Engineer: What is the target, and where does the binder sit?

Analyst: It is a PEP-utilising enzyme mobile domain-containing protein, possibly just one domain of it. The site spans the N-terminal stretch and a patch of loops and short helices.

Engineer: Here is the target: MVYGFETQKRNIDEGPILQGFPVSPGRVTAPASVILTPGDFEKMMPDTILVCPTIIPAWTPLLAHGKGLVTDIGGVAAHGSIVAREYGIPAVLGTGNGRERIVSGQRVTVDGVDGTVTLAV

And the starting binder, an 81-residue minibinder: GAERLLRRAVRKVARRFGLSEEAEEFIFEQLAALMEDLDDAEFVEEARNIAYIYEPTWSDRRYEAFGEAVLAEYRYLLRNQ

Here is the predicted structure of the unmutated complex.
Amino acid sequence: MVYGFETQKRNIDEGPILQGFPVSPGRVTAPASVILTPGDFEKMMPDTILVCPTIIPAWTPLLAHGKGLVTDIGGVAAHGSIVAREYGIPAVLGTGNGRERIVSGQRVTVDGVDGTVTLAV
Amino acid sequence: GAERLLRRAVRKVARRFGLSEEAEEFIFEQLAALMEDLDDAEFVEEARNIAYIYEPTWSDRRYEAFGEAVLAEYRYLLRNQ
């Protein structure tokens, strides 16, 4: 396992569904909070889906108030997969470009069983 | 101490790889906060993931090389203090 750099490369031209690795089961629909760097941490809203490049330990407090997790990189053994399962939130990692396809406030559906993130129009 | 040596290692390697000062500082802060709890693989993983946050355009090999270089420089400085 190579430290969470896996992606589903085919998302660039896909329609309203992003594919990733289904790492924590469940299905949730909620607004997104897109957090790209530490300067964005204060922008995290409660009861939203956290969308970020990857999960490092500094991101863990954000997940405590999140309803779901979507990352650009990461696989089943990545830190984000472990934390998402411990918190019991649906998670799809490794979408490749979630940070570019999702804006804060956008409603998305995370399906941690199928490994999909469905974007609202 | 060890924190000062870590800062030196991170600065040297981050500049060599062309990372911003913001990325350099965040890498140092996270590694300093966690280093007592990280094994070598976790150290490398933490460093490279932060590099990805700030510079998402590198190859996978370059991220790994960055993380390994930070660890190697830090270990070198510890041995030679």

How do they meet?

Analyst: The binder's second and third helices lie against the target's Pro38, Ile56, Pro57 and Trp59, while its third and fourth reach the target's Tyr3 and Phe5. Every structure and effect on binding here is computed, not measured. Each candidate edits the best binder so far, the parent, and is compared with it.

Engineer: What does Glu46Tyr + Arg48Glu do, in the third helix?

Analyst: Predicted binding is about the same, so the parent stays. Tyr46 rests against the target's Ile56 and Pro57, which glutamate only grazed. Glu48 gives up arginine's contact with target Phe5 and its hydrogen bond to the Tyr3 backbone. A gain and a loss may cancel.

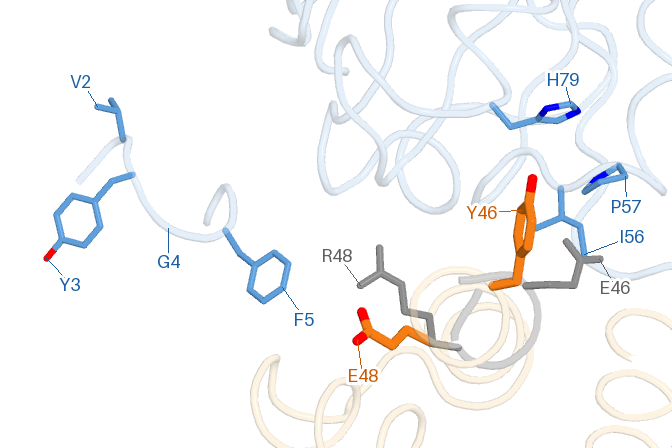
Glu46Tyr + Arg48Glu near target Tyr3, Phe5, Ile56 and Pro57, with old side chains gray, new ones orange and target residues blue. Only one of the repeated predictions is pictured each time, with dashes for its possible hydrogen bonds; some don't hold up in repeat predictions, and the text doesn't count them.

Engineer: And Phe26Asn + Arg48Leu + Tyr63Pro?

Analyst: Predicted affinity decreases sharply, with no reliable pose. Phe26, in the second helix, had covered the target's Pro38, Ile56 and Trp59, while Arg48 and Tyr63 both touched its Phe5. Asparagine is small and polar, and proline can disrupt a helix, but the blame can't be divided.

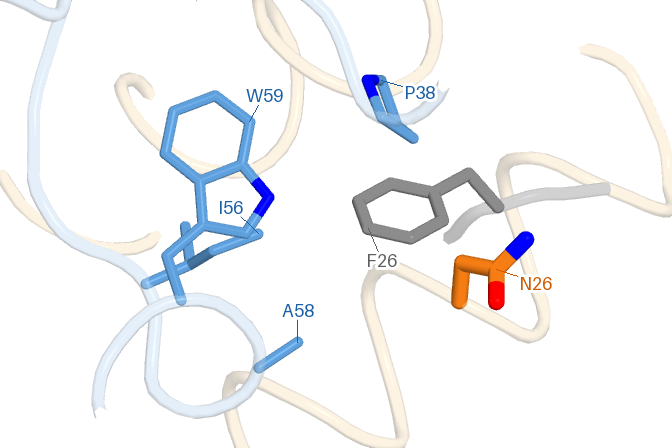
Phe26Asn beside target Pro38, Ile56, Ala58 and Trp59.

Engineer: What about Glu46Met?

Analyst: Predicted binding is stronger, and this becomes the parent. Methionine settles onto the target's Ile56 and Pro57, where a flexible nonpolar chain probably suits better than a carboxylate. Elsewhere, binder Tyr52 picks up target Arg99, and binder Ile53 lets go of target Ile56.

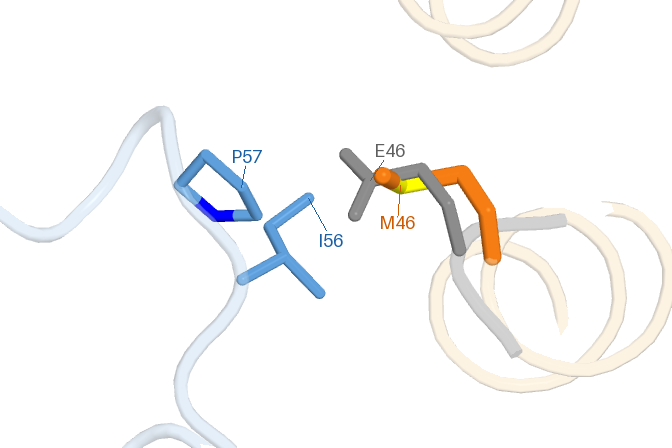
Glu46Met beside target Ile56 and Pro57.

Engineer: How does Tyr74Phe fare, in the fourth helix?

Analyst: Predicted affinity is essentially unchanged, and the edit isn't kept. Neither ring makes lasting contact with the target, so the hydroxyl seems dispensable. Binder Tyr52 stops packing against target Arg99, at no evident cost.

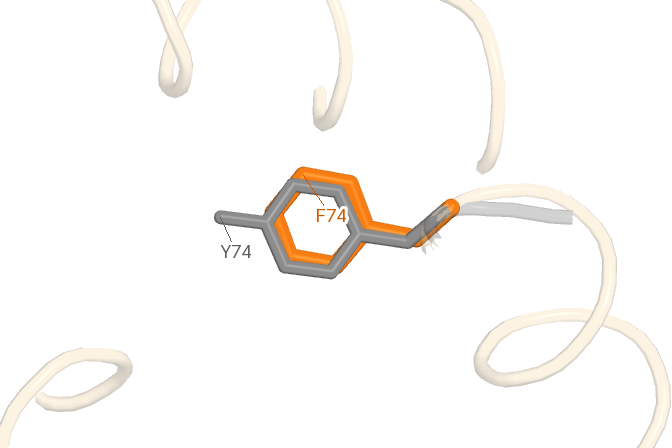
Tyr74Phe, with no target residue close enough to draw.

Engineer: What happens with Phe26Ala + Tyr52Ala?

Analyst: Predicted binding is much weaker, and no convincing complex forms. Besides Phe26's hydrophobic contacts, this removes the third-helix ring that lay against the target's Phe5, Pro53, Asp72, Ile73 and Arg99, hydrogen bonding to Asp72 and Arg99. Methyl groups can't fill either space, though the two losses aren't separated here.

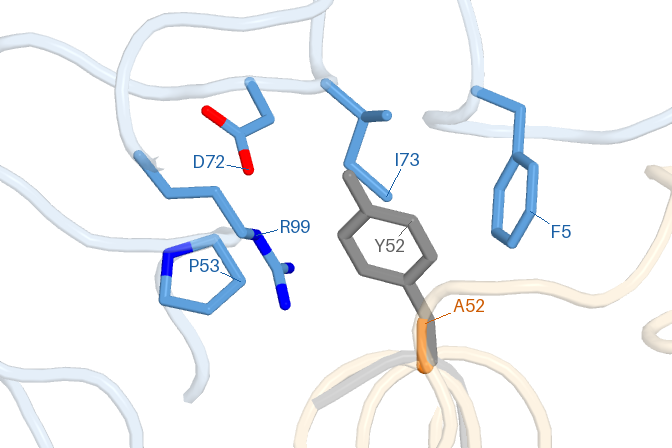
Tyr52Ala laid onto the parent's pose, near target Phe5, Pro53, Asp72, Ile73 and Arg99.

Engineer: And Arg48Glu + Tyr54Lys?

Analyst: There is a large decrease in predicted affinity, and the pose becomes uncertain. Arg48 had touched the target's Val2, Tyr3 and Phe5, and Tyr54, in the same helix, its Thr37 and Pro38. Glu48 was tolerated earlier, albeit with a different partner edit, so I suspect the lysine more.

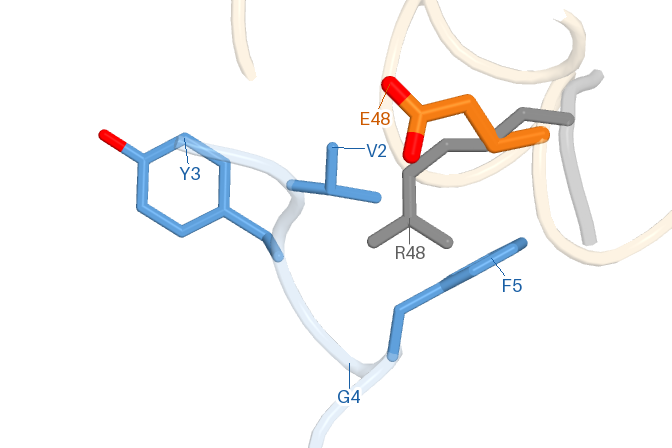
Arg48Glu laid onto the parent's pose, near target Val2, Tyr3, Gly4 and Phe5.

Engineer: What does Ala33Glu do, in the second helix?

Analyst: It leaves predicted binding about level, so the parent stands. Neither residue engages the target consistently, which may be why the charge is tolerated. Again, binder Tyr52's packing against target Arg99 drops out.

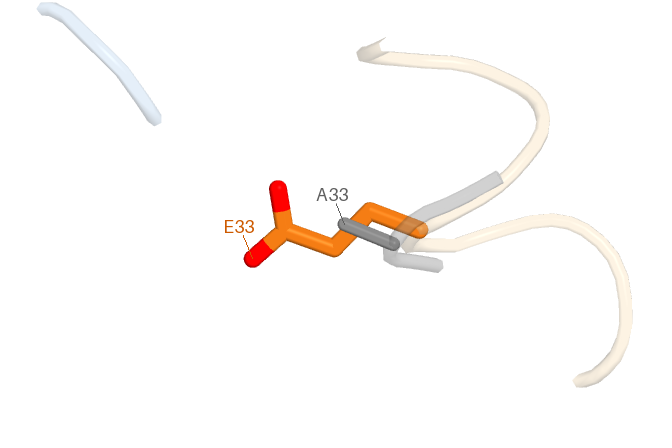
Ala33Glu, with no target residue near enough to show.

Engineer: What about Tyr52Gln?

Analyst: Predicted affinity decreases steeply, leaving no trustworthy pose. This single edit isolates position 52. Glutamine can hydrogen bond, but it lacks the broad ring that lay against the target's Pro53 and Ile73, so polar groups alone appear insufficient here.

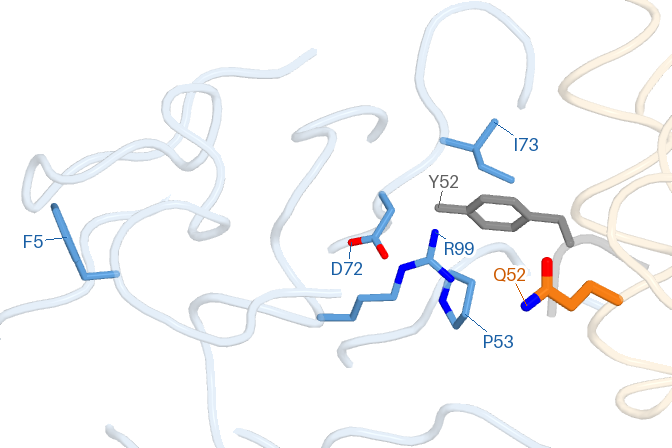
Tyr52Gln among target Phe5, Pro53, Asp72, Ile73 and Arg99.

Engineer: And Tyr54Ser?

Analyst: Predicted binding is far weaker, again without a dependable pose. Serine keeps a hydroxyl but drops the ring that covered the target's Thr37 and Pro38. Aromatic rings stack well on proline, which may explain why so small a contact matters so much.

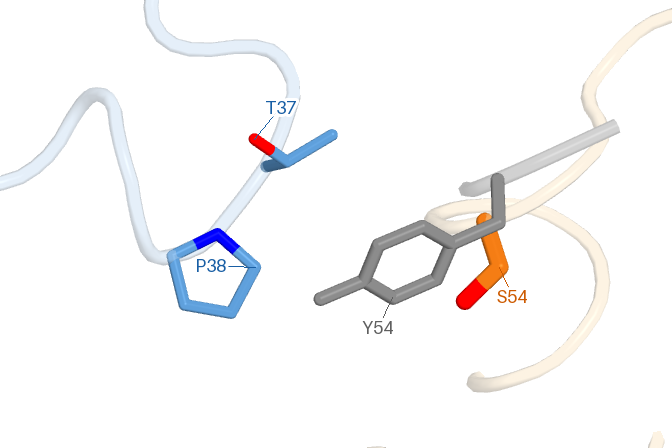
Tyr54Ser laid onto the parent's pose, beside target Thr37 and Pro38.

Engineer: How does Glu22Ile + Glu45Lys + Asp60Asn do, across three helices?

Analyst: Predicted affinity decreases greatly, and the binder has no clear placement. The original residues only brushed the target's Thr37, Tyr3 and Phe5, respectively, so the contacts don't explain it. Removing three negative charges and adding a positive one could affect electrostatics or the binder's fold.

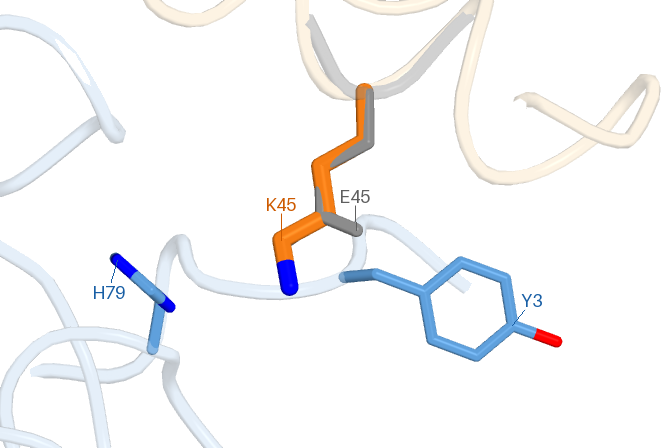
Glu45Lys laid onto the parent's pose, near target Tyr3 and His79.

Engineer: What comes of Met46Glu + Tyr54Met + Tyr74Phe?

Analyst: Much weaker predicted binding, with a rearranged interface. Glu46 leaves the target's Ile56 and Pro57 and hydrogen bonds to its His79 backbone. Met54 keeps target Pro38 but loses Thr37, and Phe74 stays clear. Binder Gln30 gains contacts with target Ile56, Pro57 and Ala58, but binder Phe26, Ile50 and Tyr52 lose Trp59, Ile56 and Asp72, respectively. Tyr74Phe was neutral alone, so the other two edits are likelier causes.

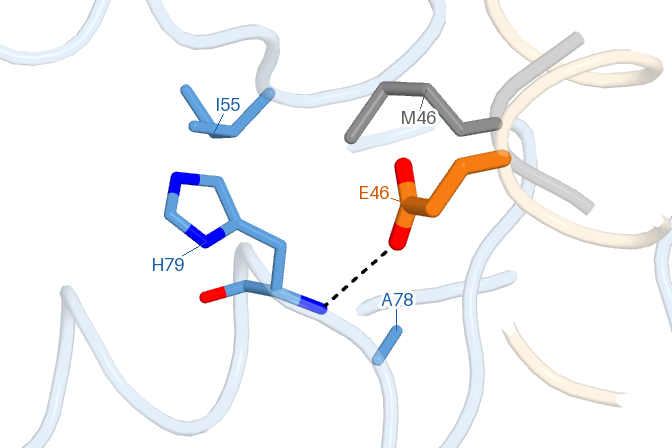
Met46Glu with the old binder laid onto the new pose, near target Ile55, Ala78 and His79.

Engineer: And Arg48Phe + Glu64Asn + Tyr74Phe?

Analyst: Predicted affinity increases greatly, and all three edits pass into the new parent. Phe48 trades arginine's backbone hydrogen bond for packing along the target's Phe5, Glu6 and Thr7. In the fourth helix, Glu64 hardly reached target Val2, whereas Asn64 hydrogen bonds to the backbone of Gly4 and Phe5. Phe74 still makes no steady contact.

Engineer: Why might that chemistry fit?

Analyst: An extended loop exposes backbone groups that an amide can pair with, and a ring can cover its side chains. Binder Ala41 and Val44 also gain target Tyr3, and Val44 gains Phe5, although binder Tyr52 and Tyr63 lose Phe5, and Tyr52 loses Arg99. Positions 48 and 64 probably account for the gain, but neither is isolated.

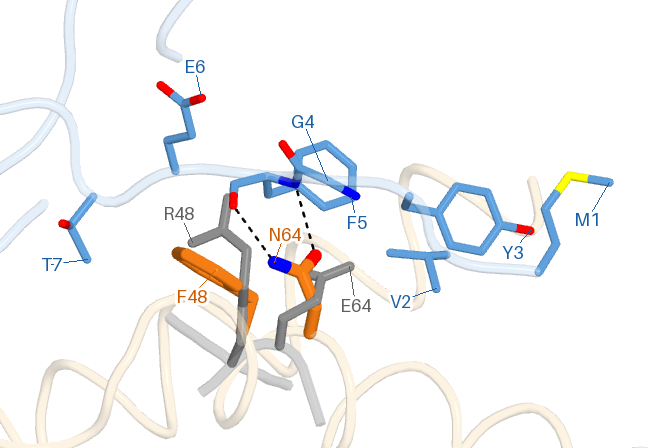
Arg48Phe + Glu64Asn along the target stretch from Met1 to Thr7.

Engineer: What does Phe26Tyr + Leu71Tyr do?

Analyst: Predicted binding is stronger, making this the parent. Tyr26 retains the packing on target Pro38 and Ile56 and adds a hydrogen bond to Trp59. In the fourth helix, Leu71 had skimmed target Tyr3, and Tyr71 has no lasting contact, while binder Asp40 gains a hydrogen bond to that Tyr3. The hydroxyl at 26 is a plausible cause, though Tyr71 could act indirectly.

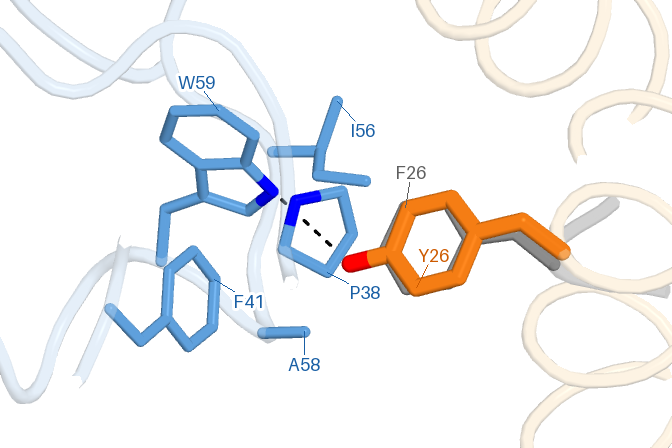
Phe26Tyr beside target Pro38, Phe41, Ile56, Ala58 and Trp59.

Engineer: And Glu22Asp + Tyr26Lys, both in the second helix?

Analyst: Predicted affinity decreases heavily, and no credible pose remains. Glu22 only grazed target Thr37, whereas Tyr26 engaged Pro38, Ile56 and Trp59. A charge in place of a ring on that hydrophobic patch is the likelier problem, though the aspartate may contribute.

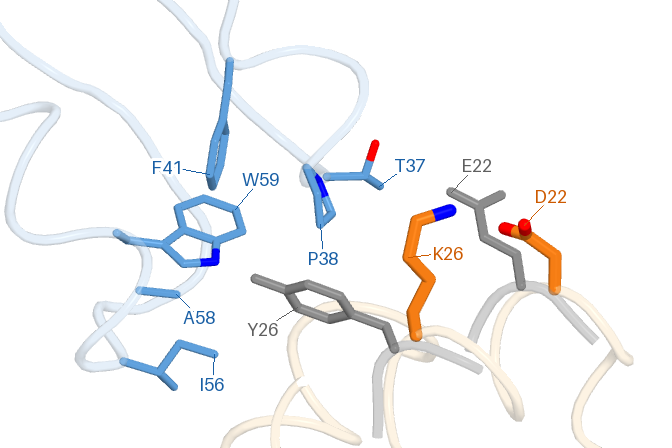
Glu22Asp + Tyr26Lys laid onto the parent's pose, near target Thr37, Pro38, Ile56 and Trp59.

Engineer: What about Tyr63Asn, in the fourth helix?

Analyst: Predicted binding is weaker by a wide margin. Tyr63 rested on target Thr7, and asparagine makes no stable contact. Binder Asp40, Val44 and Phe48 also lose their links to target Tyr3, Phe5 and Glu6, respectively. New hydrogen bonds from binder Asn49 and Tyr52 to target Thr54 and Asp72 don't compensate. The ring may brace the binder's whole grip on the N-terminal stretch.

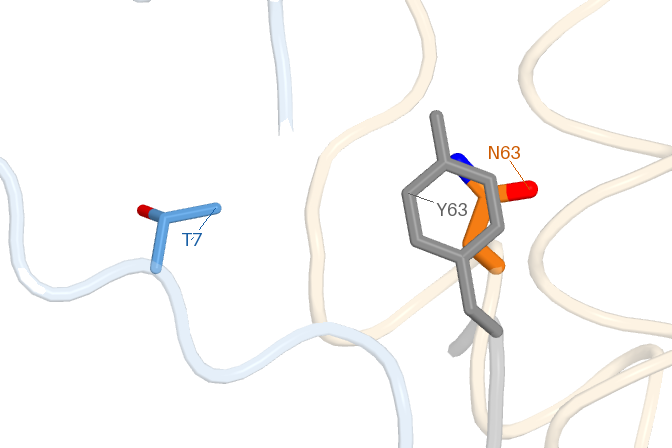
Tyr63Asn beside target Thr7.

Engineer: And Tyr54Arg + Glu68Arg?

Analyst: Predicted affinity decreases sharply, with no well-defined pose. The ring against target Thr37 and Pro38 is gone. So is the fourth-helix glutamate that lay along the target's Met1, Val2 and Tyr3 and hydrogen bonded to the Tyr3 backbone. Either loss could suffice, so Glu68's own importance stays uncertain.

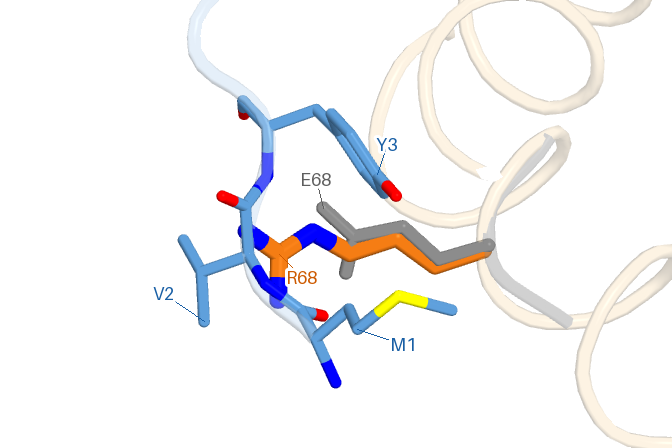
Glu68Arg laid onto the parent's pose, near target Met1, Val2 and Tyr3.

Engineer: Which design comes out best?

Analyst: The one carrying Phe26Tyr + Glu46Met + Arg48Phe + Glu64Asn + Leu71Tyr + Tyr74Phe. Its predicted binding is far stronger than the starting binder's, and its interface is modelled with confidence.

Its sequence is: GAERLLRRAVRKVARRFGLSEEAEEYIFEQLAALMEDLDDAEFVEMAFNIAYIYEPTWSDRRYNAFGEAVYAEFRYLLRNQ

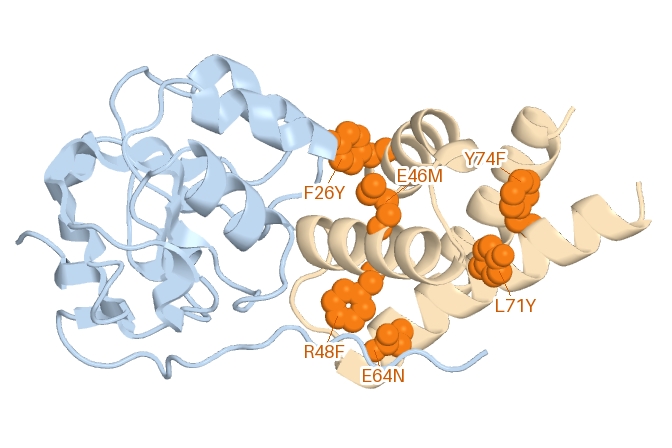
The whole final complex, with the target pale blue, the binder pale orange and side chains that differ from the start as orange spheres.

Engineer: So what does this target want from a binder?

Analyst: The predictions favor covering two surfaces. Around the target's Pro38, Ile56, Pro57 and Trp59, they favor aromatic and nonpolar binder residues: a ring at 26, probably tyrosine, methionine at 46 and tyrosine at 54, with Ile50 and Ile53 packed alongside. Binder Tyr52 supplies a ring against target Pro53, Asp72 and Ile73.

Along the target's N-terminal stretch, they favor binder rings at 48 and 63, with backbone hydrogen-bond partners such as Asn64 and Glu68. The evidence is clearest for binder positions 46, 52, 54 and 63, where single edits changed the outcome.

Engineer: And what should be avoided?

Analyst: The predictions disfavor small or polar replacements for the binder's rings at 52, 54 and 63, and probably 26. Glutamate at 46 does worse than methionine, and stripping several peripheral acidic residues at once looks risky. The edits at 33 and 74, away from the target, make little predicted difference.